# Mutating a two-helix minibinder against a phage tail assembly chaperone

A surface that mixes exposed hydrophobic side chains with amides, charges and backbone groups poses a double problem: a binder must cover the greasy parts without leaving polar groups buried and unpaired. The target here, a phage tail assembly chaperone from Ralstonia solanacearum, presented such a surface across its helices, strands and a loop.

Target sequence: MSFKIALSETYRAPVEVTLPNEAGEAETSEFTAVFRRCTTTQLTELAEKSPRLVMAEVLAGWDGLVNGDGTAVPVTVDTRAALLEIPQALQALNQSFWTSVSTARAKN

Starting binder, 64 residues: SSKELELKILTKQFKKGIKEMIEGYREGRKAGDDSISKDLFIKILIYFTRNFFRTYRELAKKMQ

Co-folded model of the target and the binder:
Amino acid sequence: MSFKIALSETYRAPVEVTLPNEAGEAETSEFTAVFRRCTTTQLTELAEKSPRLVMAEVLAGWDGLVNGDGTAVPVTVDTRAALLEIPQALQALNQSFWTSVSTARAKN
Amino acid sequence: SSKELELKILTKQFKKGIKEMIEGYREGRKAGDDSISKDLFIKILIYFTRNFFRTYRELAKKMQ
Repeated sequence: MSFKIALSETYRAPVEVTLPNEAGEAETSEFTAVFRRCTTTQLTELAEKSPRLVMAEVLAGWDGLVNGDGTAVPVTVDTRAALLEIPQALQALNQSFWTSVSTARAKN
Repeated sequence: SSKELELKILTKQFKKGIKEMIEGYREGRKAGDDSISKDLFIKILIYFTRNFFRTYRELAKKMQ
């Protein structure tokens, strides 16, 4: 038995990641992140942590994330760690999260 | 160089993120959503800005 309101309830948010491709051109990819819903108290605490620590606490998973060859990236411990090591991805995930909490409080 | 492109991409994404947060917050307030206080929102903006500059500096430094 556990109290799960903040940890078990999740929501989806779009993520846009732009990285240089092999030709040296900016290439934008989009996927959906699954974030844990946070209380105002939790948000205040998260705003004092590094972006990596924030994602460690709130990123529950994703859909539509693909490798460069088009194959799906499953949600695993290893893929999650690898994703968060990419600076542009980490920033995009944090951007999606903080935008979602700043704008999505109409309970959609 | 690819290093300069990565920094340019990061900066462009940061600017877009700030704009989206401000616009979204304003629209939420117009619609009566007061779940995020102005003080907390300002803290979030400061947090996002601070972390952008830290990330930018780290990425520029690691481009060896």

All structures and binding outcomes described here were computed by a predictive model, not measured. Each mutant was made from, and compared with, the best design at that point, called the template. Mutations always refer to the binder.

## 1. Positions 5, 40 and 47

Leu5Asn, Leu40Ser and Tyr47Phe made predicted binding far weaker, and the model could not place the binder reliably. In the template, Leu5 (first helix) lay against target Pro20 and Glu25, while Leu40 and Tyr47 (second helix) met target Thr44 and Trp98, respectively. Making both leucines polar may have sacrificed hydrophobic contact, although the loss of the tyrosine hydroxyl could also have mattered.

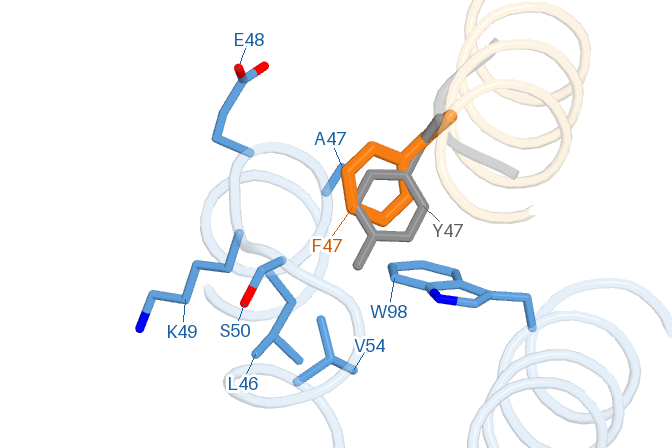
Tyr47Phe near target Ala47, Lys49 and Trp98, with the old side chain gray, the new one orange and target residues blue. Throughout, dashed lines are the polar contacts of just the one model drawn; the text follows the consensus of the predictions, so the two can differ.

## 2. Positions 5, 47 and 51

With Leu5His, Tyr47Gln and Asn51Gln, predicted binding was essentially unchanged. His5 only grazed the target. Gln47 gave up target Trp98 but kept a hydrogen bond to the target's Lys49 backbone, and Gln51 reached target Asn94 as well as Pro51. An aromatic ring at position 47 thus appeared dispensable.

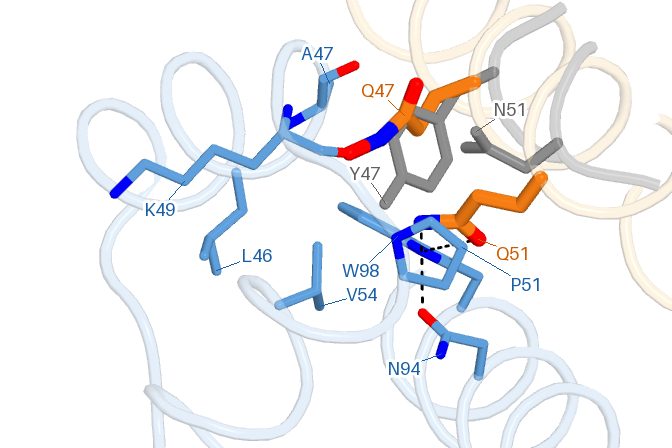
Tyr47Gln and Asn51Gln beside target Lys49, Pro51, Asn94 and Trp98.

## 3. Positions 13 and 41

The mutant carrying Gln13Ser and Phe41Asp was far less likely to bind, by the model, and had no dependable placement. Gln13 had hydrogen-bonded to the backbone of target Glu16, and Phe41 had rested against target Ser102. Replacing that ring with a carboxylate, which is costly to bury, was a plausible cause.

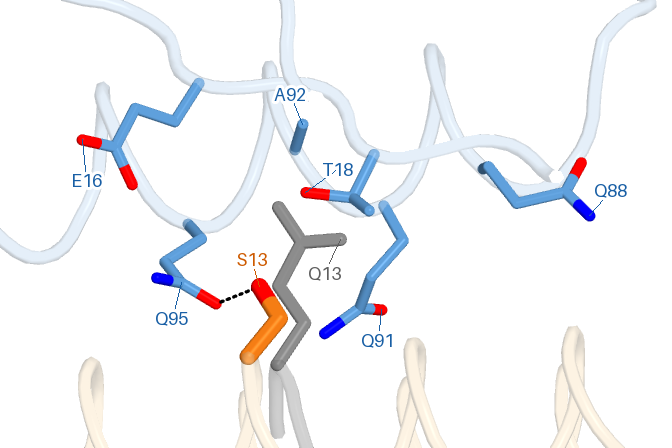
Gln13Ser with target Glu16, Thr18 and Gln95.

## 4. Positions 5 and 40

Leu5Trp and Leu40Phe left predicted binding about the same. Trp5 spread onto target Leu19 and Ala26, and Phe40 onto target Leu43 and Ala47. Binder Ile9 meanwhile lost target Pro20 and Ala26, so the larger rings may have redistributed contact more than they added to it.

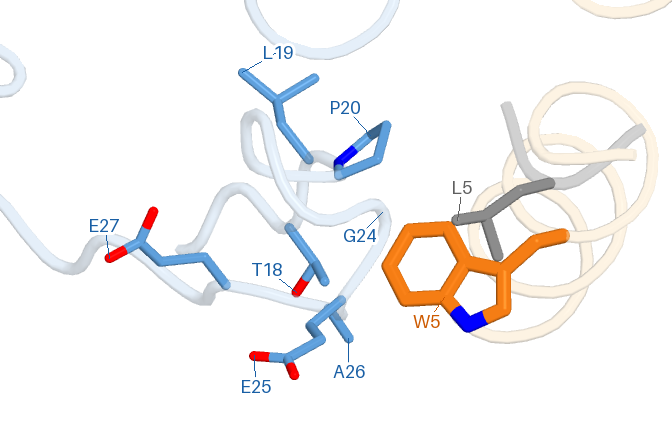
Leu5Trp beside target Leu19, Pro20, Glu25 and Ala26.

## 5. Positions 41 and 51

After Phe41Trp and Asn51Pro, predicted binding was far weaker and the complex too uncertain to interpret. Asn51 had touched target Pro51 from within the second helix, where proline would disrupt backbone hydrogen bonding. The bulkier Trp41 may also have fitted poorly near target Ser102.

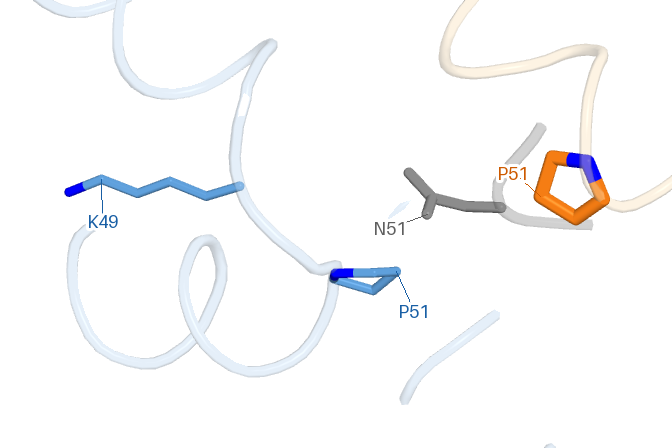
Asn51Pro near target Lys49 and Pro51.

## 6. Positions 13 and 20

Gln13Ser with Glu20Val was about as likely to bind as the template, by the model. Ser13 hydrogen-bonded to target Gln95 in place of Glu16, and Val20 remained at the margin, near target Thr99 and Thr103. Serine was therefore tolerated here, which cast suspicion on Phe41Asp in mutant 3.

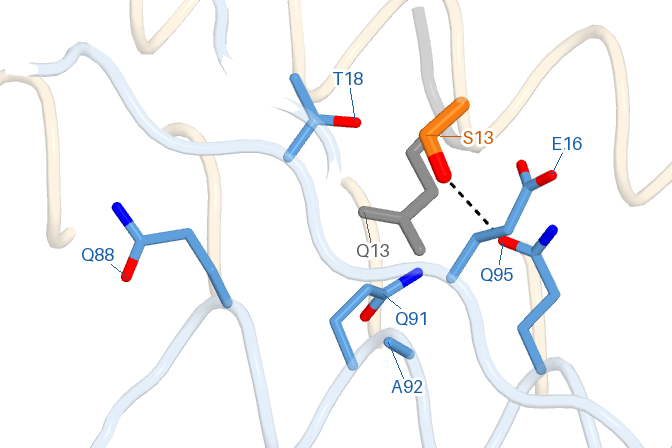
Gln13Ser among target Glu16, Gln91 and Gln95.

## 7. Positions 47 and 55

Tyr47Asn and Thr55Tyr made predicted binding far stronger, and this mutant became the template. Asn47 left target Trp98 but hydrogen-bonded to the backbone of both target Ala47 and Lys49, a role suited to a short amide. Farther along the second helix, Tyr55 covered target Pro87 and Gln91, where threonine had scarcely reached the proline. Either mutation, or both, could have produced the gain.

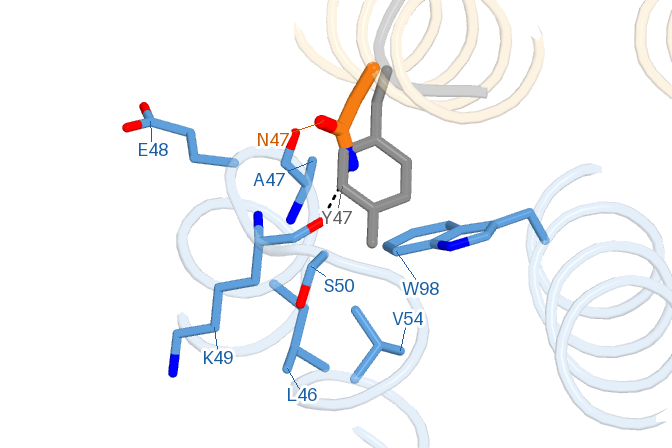
Tyr47Asn beside target Ala47, Lys49 and Trp98.

## 8. Positions 33 and 43

Predicted binding weakened with Asp33Tyr and Lys43Ile. Loop position 33 made no lasting contact in either form. Ile43, in the second helix, could not keep lysine's salt bridge to target Glu48, and binder Asn47 lost its bond to the target's Lys49 backbone. The missing charge pair was the likelier explanation.

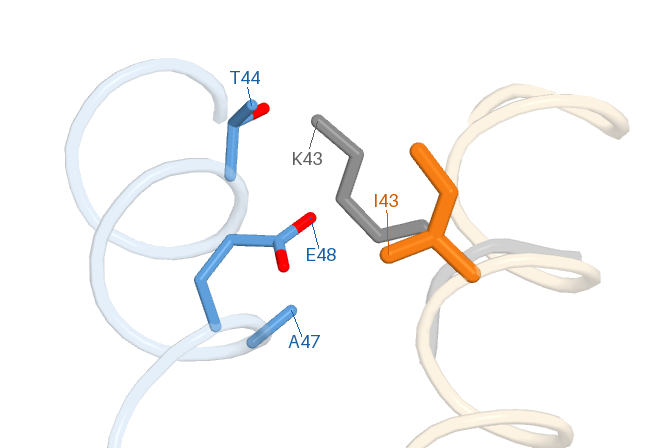
Lys43Ile with target Thr44, Ala47 and Glu48.

## 9. Positions 16 and 47

Lys16Trp and Asn47Tyr left the binder less likely to bind, by the model, and changed its pose. Trp16, in the first helix, abandoned lysine's salt bridge to target Glu16 and lay along target Glu48 to Pro51. Tyr47 moved to target Thr18, forfeiting asparagine's backbone bonds. The rearrangement obscured each mutation's contribution.

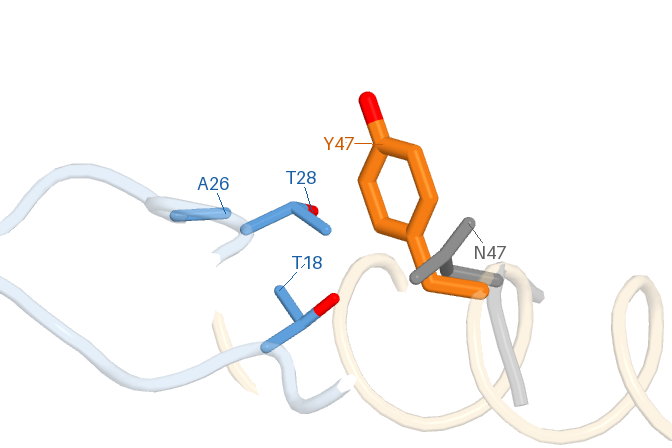
Asn47Tyr near target Thr18, Ala26 and Thr28, with the old binder laid onto the new pose.

## 10. Positions 13 and 21

Combining Gln13Thr with Met21Trp gave far weaker predicted binding and no trustworthy complex. From the first helix, Met21 had fitted against target Trp98, Thr99 and Ser102, and a rigid indole may have been too large there. A contribution from the branched Thr13, near target Gln95, could not be excluded.

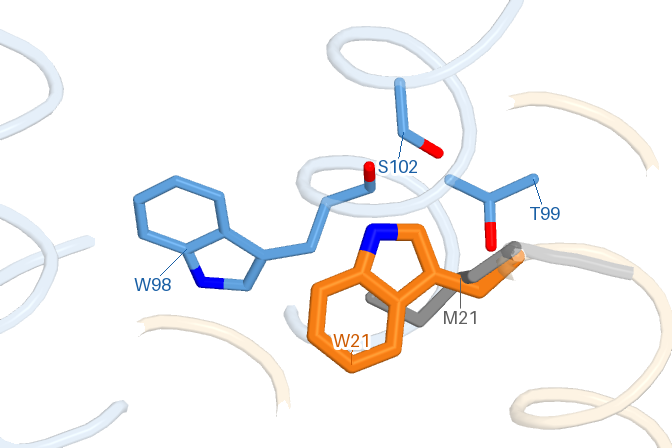
Met21Trp beside target Trp98, Thr99 and Ser102.

## 11. Positions 13, 17 and 28

Gln13Ser, Gly17Ala and Gly28Asn strengthened predicted binding, and all were carried forward. Ser13 hydrogen-bonded to target Gln95 through its side chain, Ala17 set a methyl group against the same residue, and Asn28 bonded to the target's Ser102 backbone. Both glycines had made only faint contact, and replacing them may also have steadied the first helix.

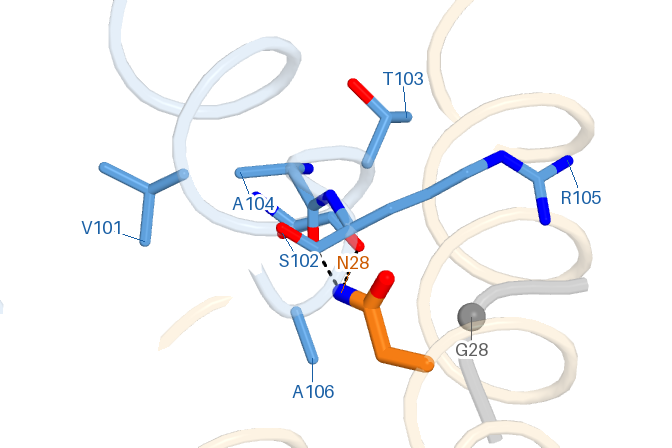
Gly28Asn near target Ser102, Thr103 and Ala104.

## 12. Positions 14 and 20

The Phe14Tyr and Glu20Ile mutant was more likely to bind, by the model, and became the template. Position 14 still only brushed target Gln95, as position 20 did target Thr99 and Thr103. Binder Glu6 newly touched target Leu19, but the contacts did not clearly explain the improvement.

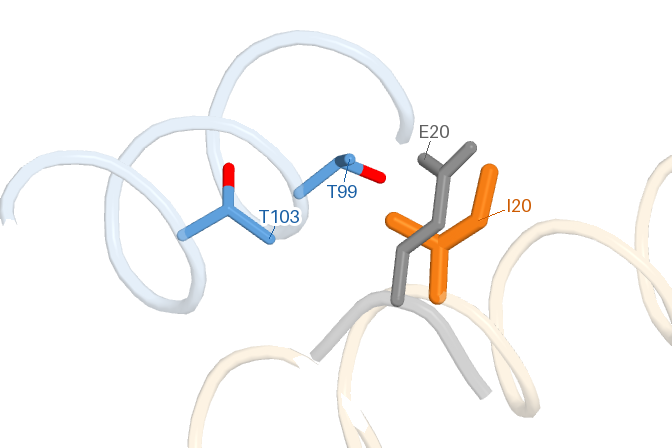
Glu20Ile with target Thr99 and Thr103.

## 13. Positions 28 and 43

Asn28Asp together with Lys43Ile weakened predicted binding. Aspartate lacks the amide donor of asparagine, and the bond to the target's Ser102 backbone disappeared. Ile43 again lost the salt bridge to target Glu48, and the start of the first helix shed contacts with the target's strands.

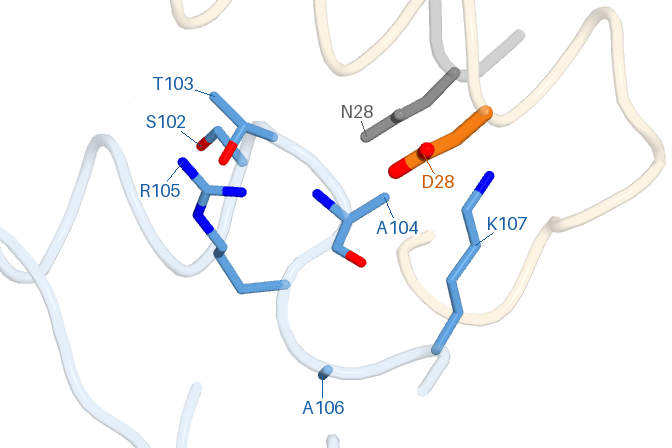
Asn28Asp beside target Ser102, Thr103, Ala104 and Lys107.

## 14. Positions 13, 47 and 55

Predicted binding was weaker for Ser13Gln, Asn47Tyr and Tyr55Asn. Gln13 held target Gln95 only through a backbone bond. Tyr47 regained target Trp98 but lost the bond to the target's Ala47 backbone, while Asn55 no longer covered target Pro87. This agreed with mutant 7 without separating the roles of positions 47 and 55.

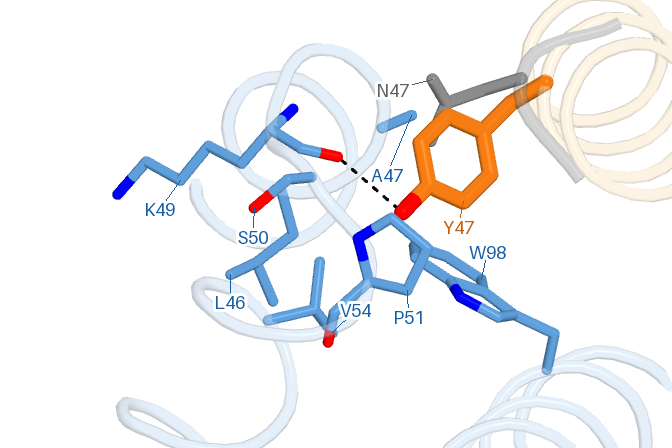
Asn47Tyr among target Ala47, Lys49 and Trp98.

## 15. Positions 5 and 9

Leu5Val and Ile9Leu made no appreciable difference to predicted binding. The original pair had covered target Thr18, Leu19, Pro20, Glu25 and Ala26, whereas the replacements only skimmed Ala26. Close packing on these strands therefore seemed not to be essential.

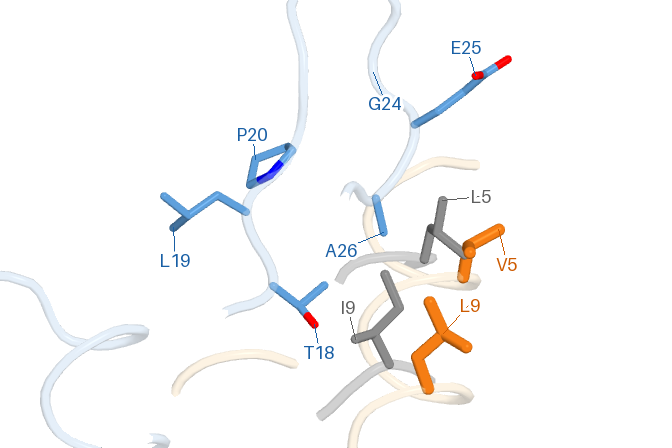
Ile9Leu and Leu5Val near target Leu19, Pro20, Glu25 and Ala26.

## 16. Positions 13, 21 and 27

By the model, Ser13Leu, Met21Arg and Glu27Met made the binder far less likely to bind, and no reliable arrangement emerged. Leu13 could not supply serine's hydroxyl to target Gln95, and Arg21 put a charge where methionine had met target Trp98. Either could have been responsible; Glu27 had had no regular partner on the target.

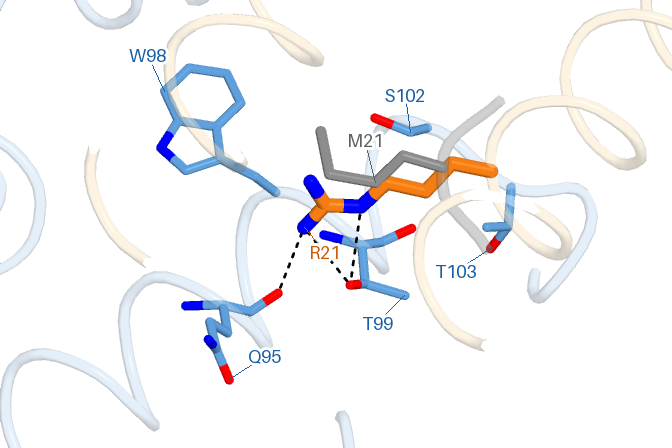
Met21Arg with target Trp98, Thr99 and Ser102.

## 17. Positions 5 and 17

Leu5Lys and Ala17Ile resulted in weaker predicted binding. Lys5 lost leucine's contact with target Pro20 and Glu25. Ile17, though larger than alanine, touched target Gln95 only lightly, and binder Ser13 lost its bond to that residue. Because position 5 had tolerated several replacements, a poor fit at position 17 was the more plausible cause.

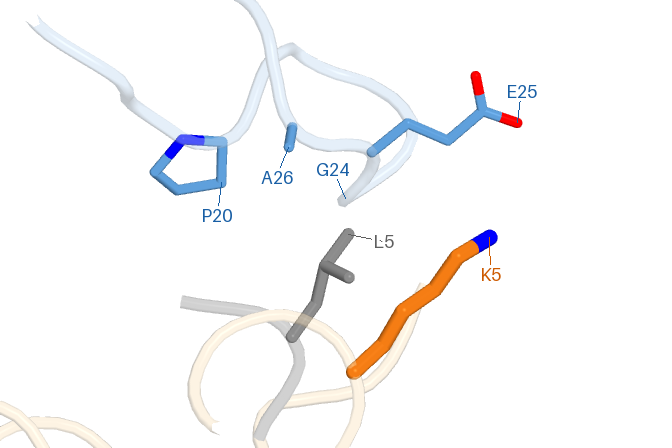
Leu5Lys beside target Pro20 and Glu25.

## 18. Positions 6 and 47

With Glu6Asp and Asn47Gly, the binder was less likely to bind, by the model. The shorter Asp6 withdrew from target Leu19 and hardly reached Pro20. Gly47 lost the bonds to the target's Ala47 and Lys49 backbone, and may also have loosened the second helix.

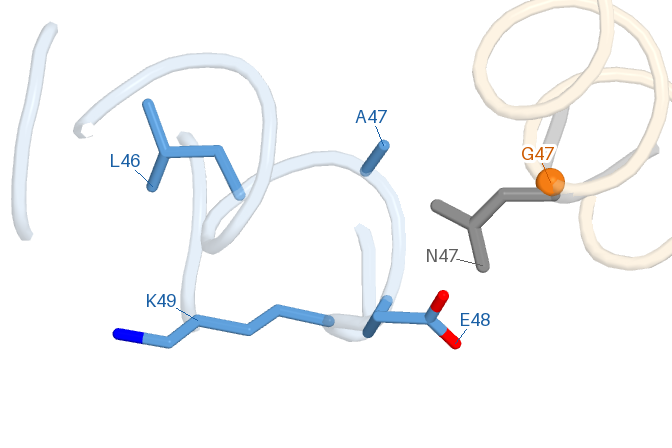
Asn47Gly near target Ala47, Glu48 and Lys49.

## 19. Positions 7, 46 and 63

Predicted binding held steady with Leu7Ile, Ile46Lys and Met63Leu. None of these helical positions engaged the target consistently before or after mutation, which probably explained their tolerance.

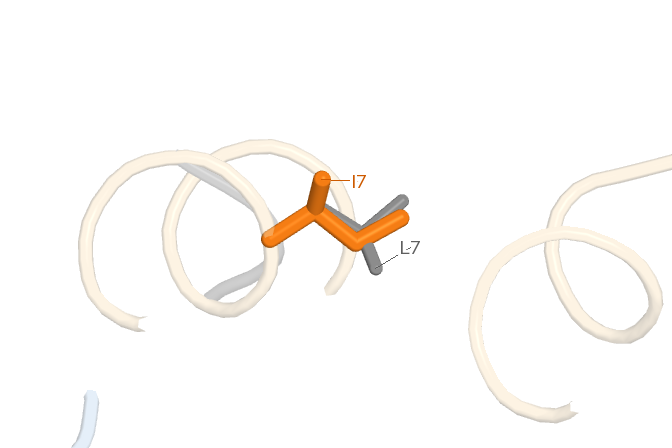
Leu7Ile, with no target residue close enough to be drawn.

## What the predictions favored

Mutant 12 was the best design overall, with a confidently modelled interface and far stronger predicted binding than the starting binder. It carried Gln13Ser, Phe14Tyr, Gly17Ala, Glu20Ile, Gly28Asn, Tyr47Asn and Thr55Tyr.

Final sequence: SSKELELKILTKSYKKAIKIMIEGYRENRKAGDDSISKDLFIKILINFTRNFFRYYRELAKKMQ

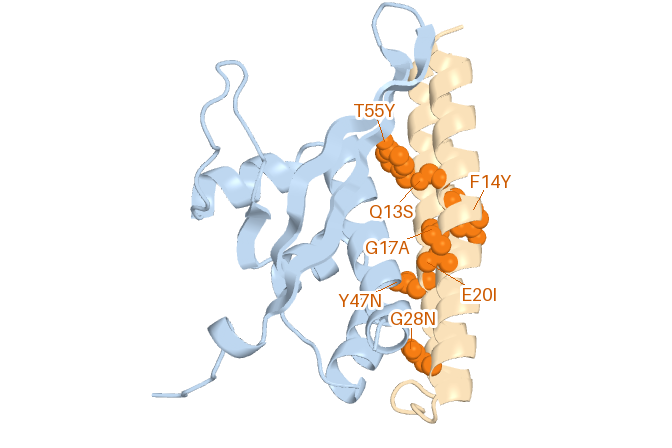
The final complex, with the target pale blue, the binder pale orange and side chains that differ from the start as orange spheres.

The predictions favored a hydrophobic center, with binder Met21, Ile44 and Phe48 against target Trp98, and well-matched polar groups around it. Small Ser13 and Ala17 suited target Gln95. The amides of Asn28 and Asn47 paired with exposed target backbone, Lys43 supplied a positive charge for target Glu48, and Tyr55 offered a ring to target Pro87 and Gln91. Binder positions 5 and 9, facing the target's strands, were more permissive.

Because mutations were tested in groups, individual assignments remained inferences. With that caveat, the predictions argued against bulk or charge at binder position 21, branched side chains at 13 and 17, aspartate or tryptophan at 41, and proline in the second helix. They likewise disfavored giving up the charge at 43, the amides at 28 and 47, or the ring at 55.